Target, an acyl-CoA thioesterase: MKNFSCVFRIGFQDTDSTGRVYFPNYVRWFDMALIEFLRQNNIVFDQVGRLFMDGKTSNNSFVIGEYGCRIEKPSRYDELVEAFVESAEIRNKSVKVMFRLENTEHEVLAKGFITYVYIDTEQGRAEELPEIFRKIFKTLNNSSPKT

Starting design, an 85-residue minibinder: PNFEEKKEAHLKEMRVKIRAALRAGSEEGVREVEKMFLHFLRDGRFPFQQMKEVVDEMREMMNEVAKEEGVDVEFNFIAVDSHAN

The two are predicted to dock like this:
């Protein structure tokens, strides 16, 4: 299976005064790609940010604990780009997800990561990542590209 | 032609090309199919709002043809707006 990806066109609202992508948008796009990956697995967030799956709202959510991004090449208005959900490092109460952004020539534009912490929204405490998420995130590690 | 006719003509044309590429070789064919898809996006044949539907149907068609040709691949992409929630 190929890595899950989102394809989109860069809009003016994504750029800064230099005509390049405003830097926080790389992480925002990576987060968007993960949200869409979860939706493909029938996991969505409700309007107050709680996880909804199997027809049930839970008292849990993911919050971002850390993130990073390395910009390899510039991107500009009207370019088509593809954000890949590459792999996941599954921990006890969190998951670090690795991402890349490519242009239509398959050149890497950016690489990044986001660490999602599984929390109880009522207590505000991190909890052990449920097996359903462990299984879903493990599927990312089975989609490794070949050389 | 209207959107539905334009879409169906595009899918019919692409199905032929995708099948031919996959028959030529599994690894090389897959790379060529990805290149065809990216060229389609770049060419702007459809407004982006219509492209979401066309992209979904292309993904389904690409996976169908790969299965029919015995190529061990599953294409796994969607089109989104850059501000999707």
């Amino acid at each position: 299976m190929k890595n899950f990806s989102c394809v989109f066109r860069i809009g003016f609202q994504d750029t800064d005064s230099t005509g390049r992508v405003y830097f926080p948008n790389y992480v925002r796009w990576f987060d968007m790609a993960l949200i869409e990956f979860l939706r493909q697995n029938n996991i969505v967030f409700d309007q107050v940010g709680r996880l909804f799956m199997d027809g049930k709202t839970s008292n849990n959510s993911f919050v971002i604990g850390e993130y990073g991004c390395r910009i390899e090449k510039p991107s500009r208005y009207d370019e088509l780009v593809e954000a890949f959900v590459e792999s996941a490092e599954i921990r006890n109460k969190s998951v670090k997800v690795m991402f890349r952004l490519e242009n239509t020539e398959h050149e890497v534009l950016a690489k990044g990561f986001i660490t999602y912490v599984y929390i109880d929204t009522e207590q505000g405490r991190a909890e052990e990542l449920p097996e359903i998420f462990r299984k879903i995130f493990k599927t990312l590690n089975n989609s490794s590209p070949k050389t | 032609p209207n959107f539905e006719e334009k879409k169906e003509a595009h899918l019919k044309e692409m199905r032929v090309k995708i099948r031919a590429a996959l028959r030529a070789g599994s690894e090389e064919g897959v790379r060529e199919v990805e290149k065809m898809f990216l060229h389609f996006l770049r060419d702007g044949r459809f407004p982006f709002q219509q492209m979401k539907e066309v992209v979904d149907e292309m993904r389904e068609m690409m996976n169908e043809v790969a299965k029919e040709e015995g190529v061990d691949v599953e294409f796994n992409f969607i089109a989104v707006d850059s501000h999707a929630n």

The site centred on the target strand running from Ser5 to Arg9. The binder's C-terminal stretch lay along it, with Asn76, Ile78 and Val80 making backbone hydrogen bonds, while the binder's second helix rested against the target loop carrying Thr104, Glu105 and His106. Every verdict on binding here came from a prediction about the interface, so structures and outcomes alike were computed, not measured.

Round 1 tried Asn85Asp, which underperformed the starting design in silico by a wide margin. The binder's last residue had only grazed target Ile35 and Glu36, and with aspartate there, no reliable placement emerged. An extra negative charge near Glu36 may have been unfavourable, but that was only an inference.

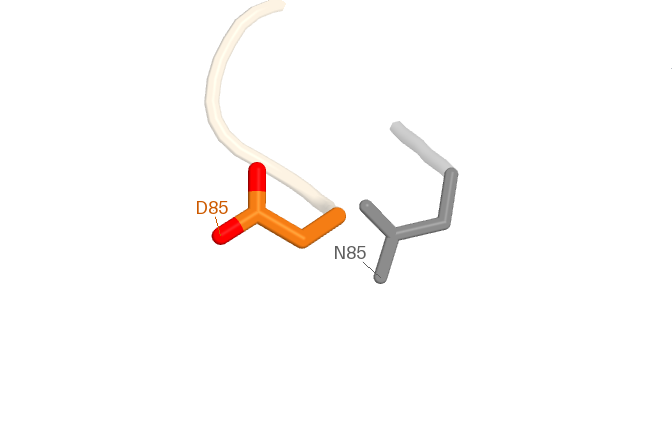
Binder Asn85Asp, with the old side chain in gray and the new in orange; target residues, blue in these close-ups, were too distant to draw. Each close-up shows one of several predicted models, with close polar atoms joined by dashes; the text follows the consensus of the predictions, so the two can differ.

Round 2 combined Glu27Asp, Ala79Phe and Ser82Pro, and it outperformed the start, becoming the current lead. In the binder's tail, Pro82 gave up serine's hydrogen bonds to target Asp14 and Trp29, kept the backbone bond to Arg28, and sat against Met32 as well as Phe8. A rigid, nonpolar ring plausibly suited that patch. On the binder strand, Phe79 made fuller contact with target Val7, while position 27 in helix 2 stayed off the interface. No one swap could take the credit.

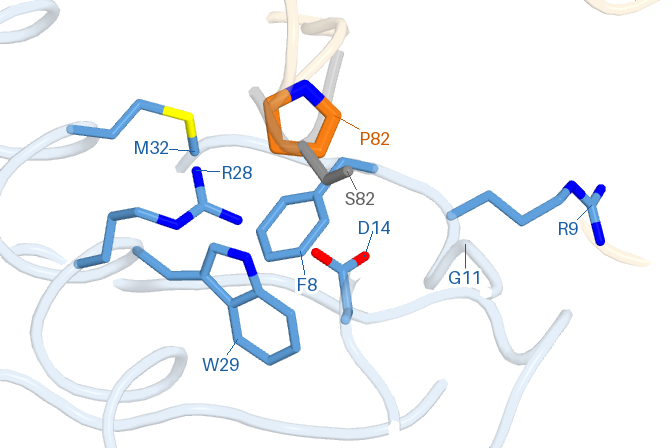
Binder Ser82Pro among target Phe8, Asp14, Arg28, Trp29 and Met32.

With Leu38Arg, Ile78Met and Val80Trp, round 3 underperformed the current lead. Binder Arg38 formed salt bridges with target Glu82 and Glu102, Met78 kept isoleucine's partners, and Trp80 reached target Trp29. However, binder Pro82 lost its hold on target Arg28 and Met32. The bulky indole may have displaced the tail, though the three swaps were not separated.

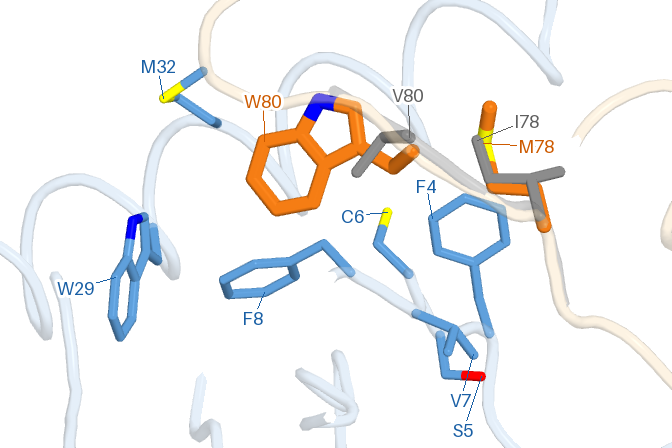
Binder Ile78Met and Val80Trp beside target Phe4, Cys6, Phe8, Trp29 and Met32.

Round 4 made a single swap in helix 3, Met51Phe, which outperformed the current lead in silico and was kept. Methionine had found no lasting partner, whereas the ring lay against target Arg9. Helix 2 contacts shifted too: binder Lys35 met target Glu105 and His106, and binder Phe37 replaced Leu41 against target Val7. In this background, the flat ring may have helped both by covering the arginine and by reseating the helices.

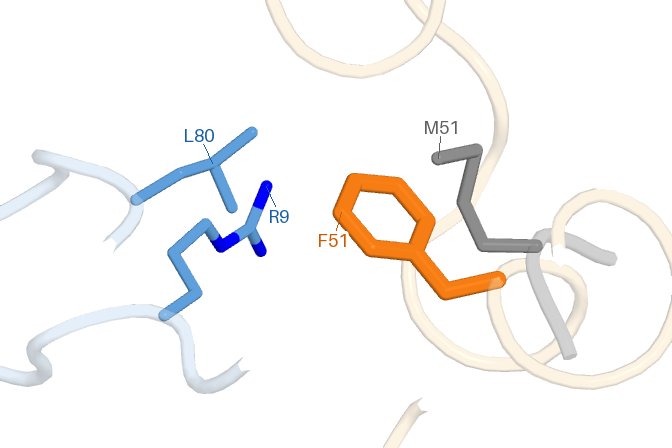
Binder Met51Phe with target Arg9 and Leu80.

Ile78Val, alone in round 5, underperformed. Valine preserved the strand's backbone bonds and still touched target Phe4 and Cys6, but it no longer reached Glu36, and binder Asn76 lost a hydrogen bond to target Gln40. Isoleucine's extra carbon probably helped fill the space between the target's strand and helix.

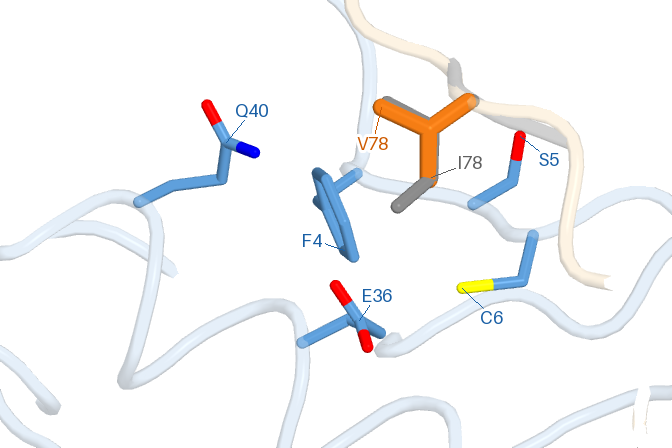
Binder Ile78Val near target Phe4, Cys6, Glu36 and Gln40.

Round 6 tried Ile78Val together with Glu34Asp and Phe48Gln, and underperformed heavily. Val78 again fell short of target Glu36. Binder Asp34 retained the salt bridge to target Lys2, but Gln48 in helix 3 hardly reached target Arg9, which phenylalanine had covered. Since the drop exceeded that of Ile78Val alone, the added swaps seemed to carry their own cost, most visibly the lost aromatic contact.

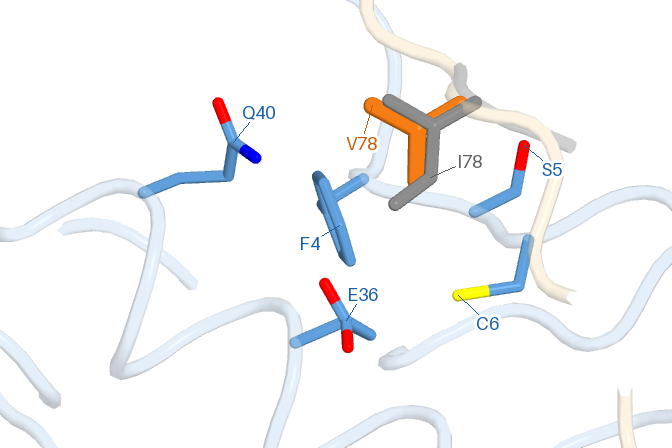
Binder Ile78Val with target Phe4, Ser5, Cys6, Glu36 and Gln40.

In round 7, Met36Gln outperformed the current lead and took its place. Neither side chain at this helix 2 position engaged the target steadily. Nearby, binder Leu41 and Arg42 gained backbone hydrogen bonds to target Arg9, and Arg42 met target Leu80, while losses included the salt bridge from binder Glu34 to target Lys2. The benefit was presumably indirect, perhaps a small shift of the helix.

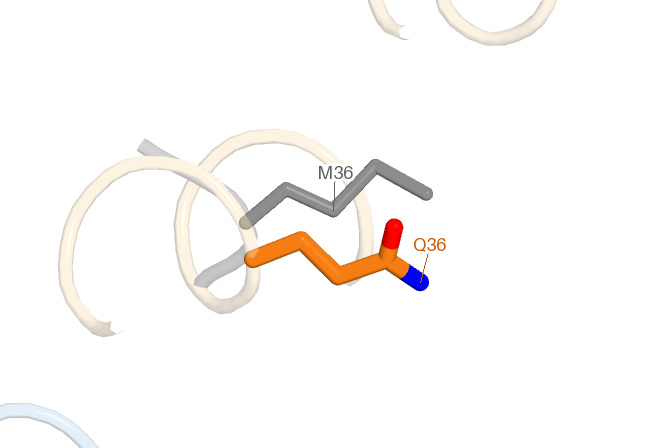
Binder Met36Gln, with no target residue near enough to draw.

Leu38Phe followed in round 8 and underperformed in silico. The ring kept leucine's contacts with target Val7, Leu80 and Thor104 and added Glu82 and His106. One helical turn away, though, binder Arg42 lost its backbone bond to target Arg9 and its contact with Thor104. A larger residue may have propped the helix away from those partners.

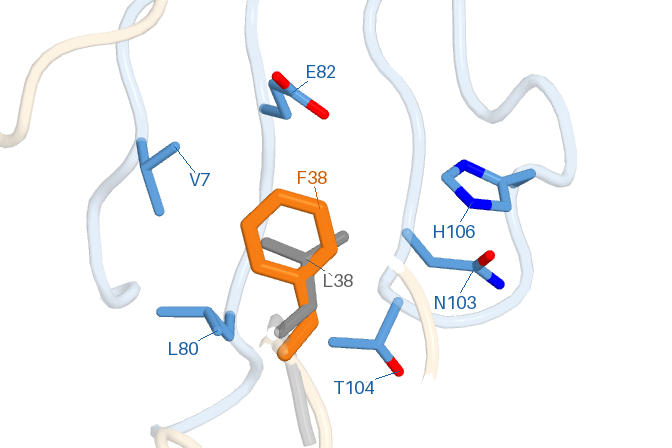
Binder Leu38Phe facing target Val7, Leu80, Glu82, Thor104 and His106.

Round 9 brought Leu38Ala, Arg42Glu and Asn76Tyr, which together underperformed by a long way. Ala38 lost target Val7 and Leu80, keeping only Thor104. Glu42 gave up the salt bridge to target Glu105, putting an acid where a base had complemented the surface. Tyr76, in the loop before the binder strand, kept its backbone pairing and added target Met1. The two helix swaps looked the likelier causes, but neither was tested alone.

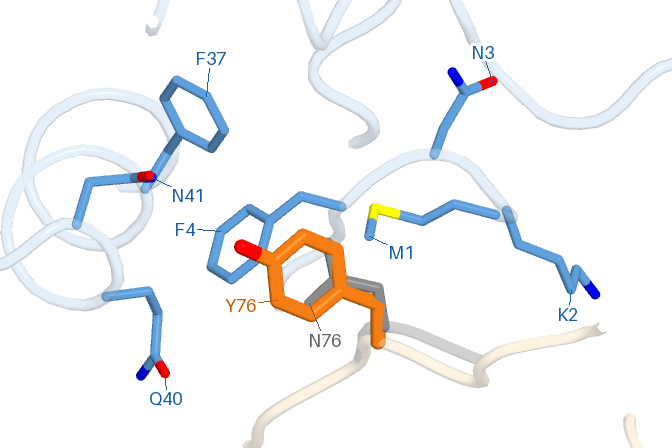
Binder Asn76Tyr near target Met1, Lys2, Phe4 and Gln40.

Gly44Glu and Phe79Ala made up round 10, and the pair strongly outperformed the current lead, so both were carried forward. Glycine in helix 2 had brushed target Arg9, and Glu44 had no stable partner. Going back to Ala79 surrendered most of that position's contact with target Val7, which binder Phe51 now picked up. Removing one ring may have made room for the other, and glutamate generally favours a helix more than glycine does. Still, the contacts did not account for so large a gain.

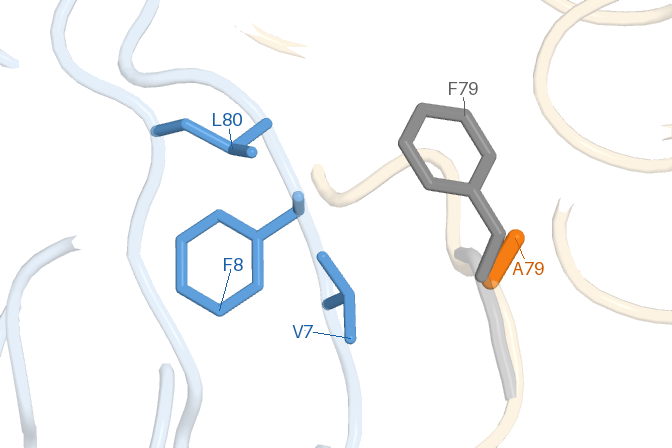
Binder Phe79Ala beside target Val7, Phe8 and Leu80.

Round 11 added two hydroxyls through Phe51Tyr and Phe77Tyr, and the result underperformed. Tyr51 stayed against target Val7 and Leu80 and hydrogen-bonded to the backbone of Val7 and Phe8. Tyr77 on the binder strand remained peripheral, and binder His83 lost its bond to target Gln13. Possibly the new bonds did not repay the cost of taking a hydroxyl out of water.

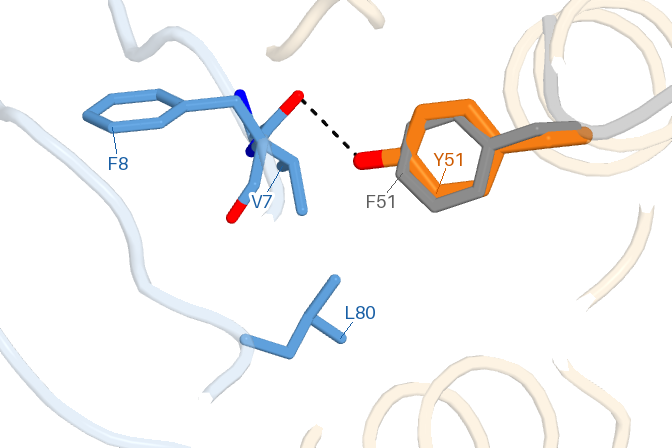
Binder Phe51Tyr with target Val7, Phe8 and Leu80.

The round 12 variant, carrying Glu34His, Val80Trp and Pro82Tyr, underperformed in silico. His34 gained a hydrogen bond to target Glu82, and Trp80 traded target Glu36 for Trp29. Binder Tyr82 reached target Asp14 and Trp29 but left Phe8, and binder His83 no longer rested against Asp14. Two large aromatics may have crowded a surface that valine and proline already fitted.

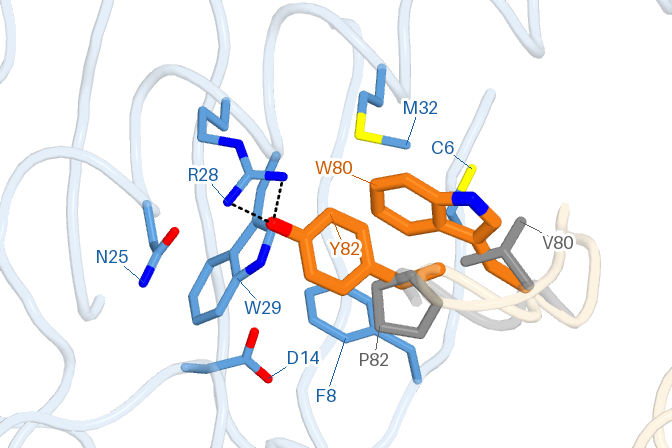
Binder Val80Trp and Pro82Tyr among target Cys6, Phe8, Asp14, Arg28, Trp29 and Met32.

Round 13 took Glu34His by itself, which roughly matched the current lead and was not kept. Glutamate had only skimmed target His106, whereas histidine bonded to target Glu82 and touched His106 and Thr147. These extra contacts brought no clear predicted benefit, and the tie pointed to the tail swaps as the trouble in round 12.

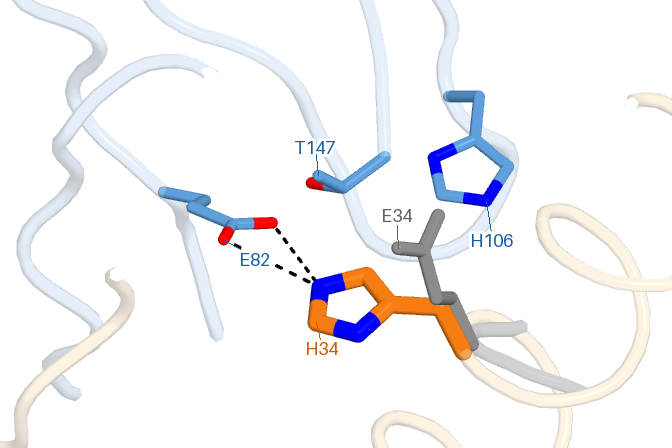
Binder Glu34His near target Glu82, His106 and Thr147.

Asn2Thr and His10Phe, in round 14, came out about level with the current lead, which stayed in place. These positions, in the binder's opening loop and first helix, had no persistent contact with the target before or after.

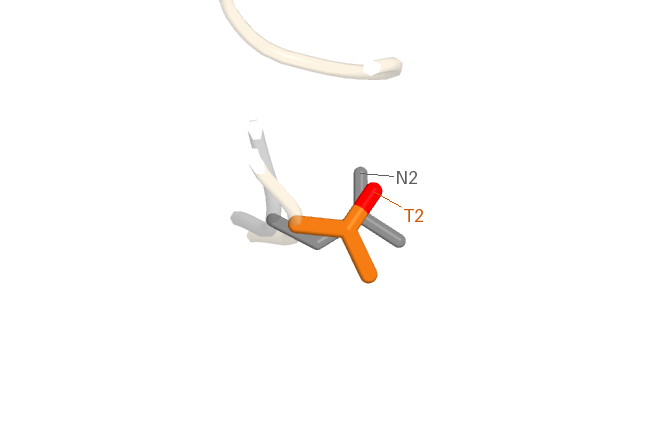
Binder Asn2Thr, with no target residue within drawing range.

In round 15, Ala79Leu underperformed. Leucine pressed against target Val7, as did binder Leu38, but binder Phe51 lost its contact there. This mirrored round 10 and suggested that a large side chain at position 79 competed with Phe51 for the same spot.

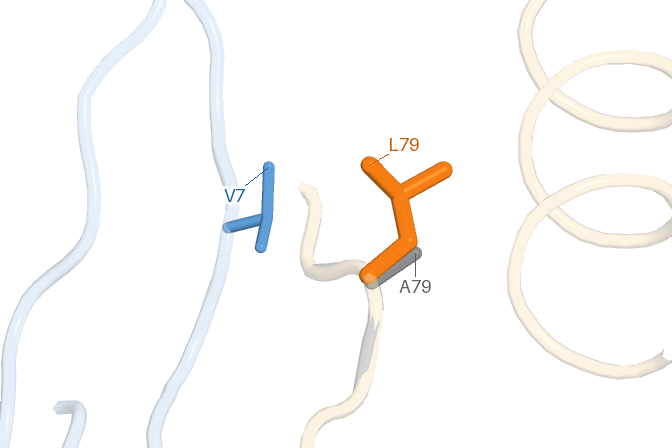
Binder Ala79Leu next to target Val7.

Round 16 paired Asn2Ser with Phe51Met and performed on a par with the current lead, so neither was adopted. Position 2 stayed clear of the target. Met51 only brushed target Val7, Phe8 and Leu80, while binder Leu38 moved from Leu80 to Val7 and binder His39 bonded to the backbone of target Thor104. Those adjustments may have compensated, and the advantage of phenylalanine in round 4 apparently depended on its surroundings.

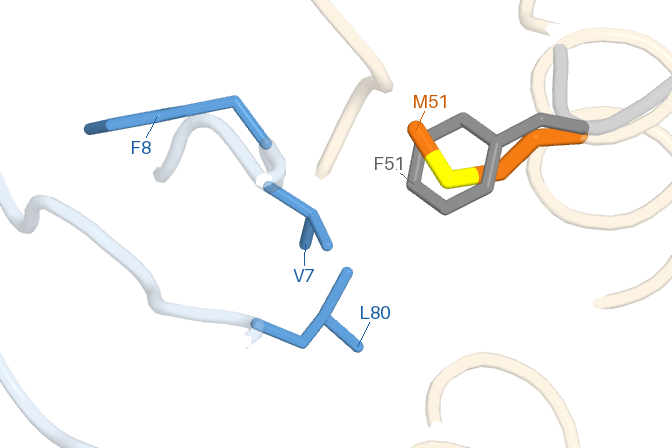
Binder Phe51Met with target Val7, Phe8 and Leu80.

Round 17 tested Arg45Met with Phe51Tyr, and it underperformed in silico. In the loop after helix 2, Met45 removed a positive charge close to target Arg9 but also the salt bridge to target Asp78. Tyr51 bonded to the backbone of target Val7 while losing its nonpolar contact with that residue. Either swap could have been responsible.

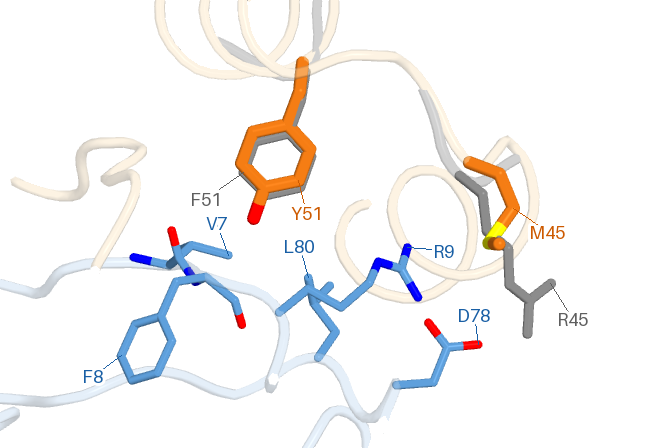
Binder Phe51Tyr and Arg45Met near target Val7, Arg9, Asp78 and Leu80.

The best design overall came from round 10 and far outperformed the start in silico. It carried Glu27Asp, Met36Gln, Gly44Glu, Met51Phe and Ser82Pro, with position 79 back at alanine, and its interface was predicted with confidence.

Final sequence: PNFEEKKEAHLKEMRVKIRAALRAGSDEGVREVEKQFLHFLRDERFPFQQFKEVVDEMREMMNEVAKEEGVDVEFNFIAVDPHAN

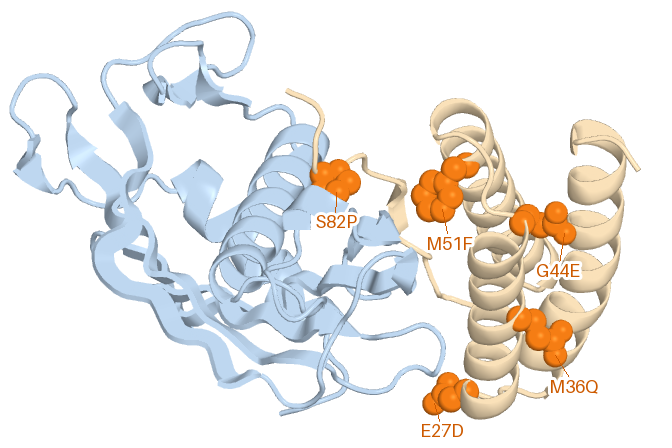
The final complex, with the target in pale blue, the binder in pale orange and side chains that differ from the start as orange spheres.

The predictions favoured a binder that paired its backbone with the target's N-terminal stretch through positions 74, 76, 78 and 80. Moderate, nonpolar side chains did best along this segment: Ile78 spanning target Phe4, Cys6 and Glu36, and Val80 and Pro82 over target Phe8 and Met32. A small Ala79 left room at target Val7, and binder His83 supplied hydrogen bonds to target Gln13 and Asp14.

On the binder's helical face, the favoured arrangement had a mid-sized Leu38 against target Leu80 and Thor104, Arg42 and Arg45 opposite target Glu105 and Asp78, and backbone bonds from positions 41 and 42 to target Arg9. Position 51 did best when nonpolar, with phenylalanine or, in the later background, methionine. Gln36 helped without any steady contact of its own.

The predictions argued against shortening binder Ile78, enlarging Leu38 or Ala79, and ending the chain in aspartate. Less directly, since they appeared only in combinations, they also disfavoured Trp80, Tyr82, Tyr51, Ala38, Gln48 and the loss of Arg42 or Arg45. Several larger side chains gained contacts while a neighbour lost its own, so a swap was best judged by its effect on the whole modelled interface.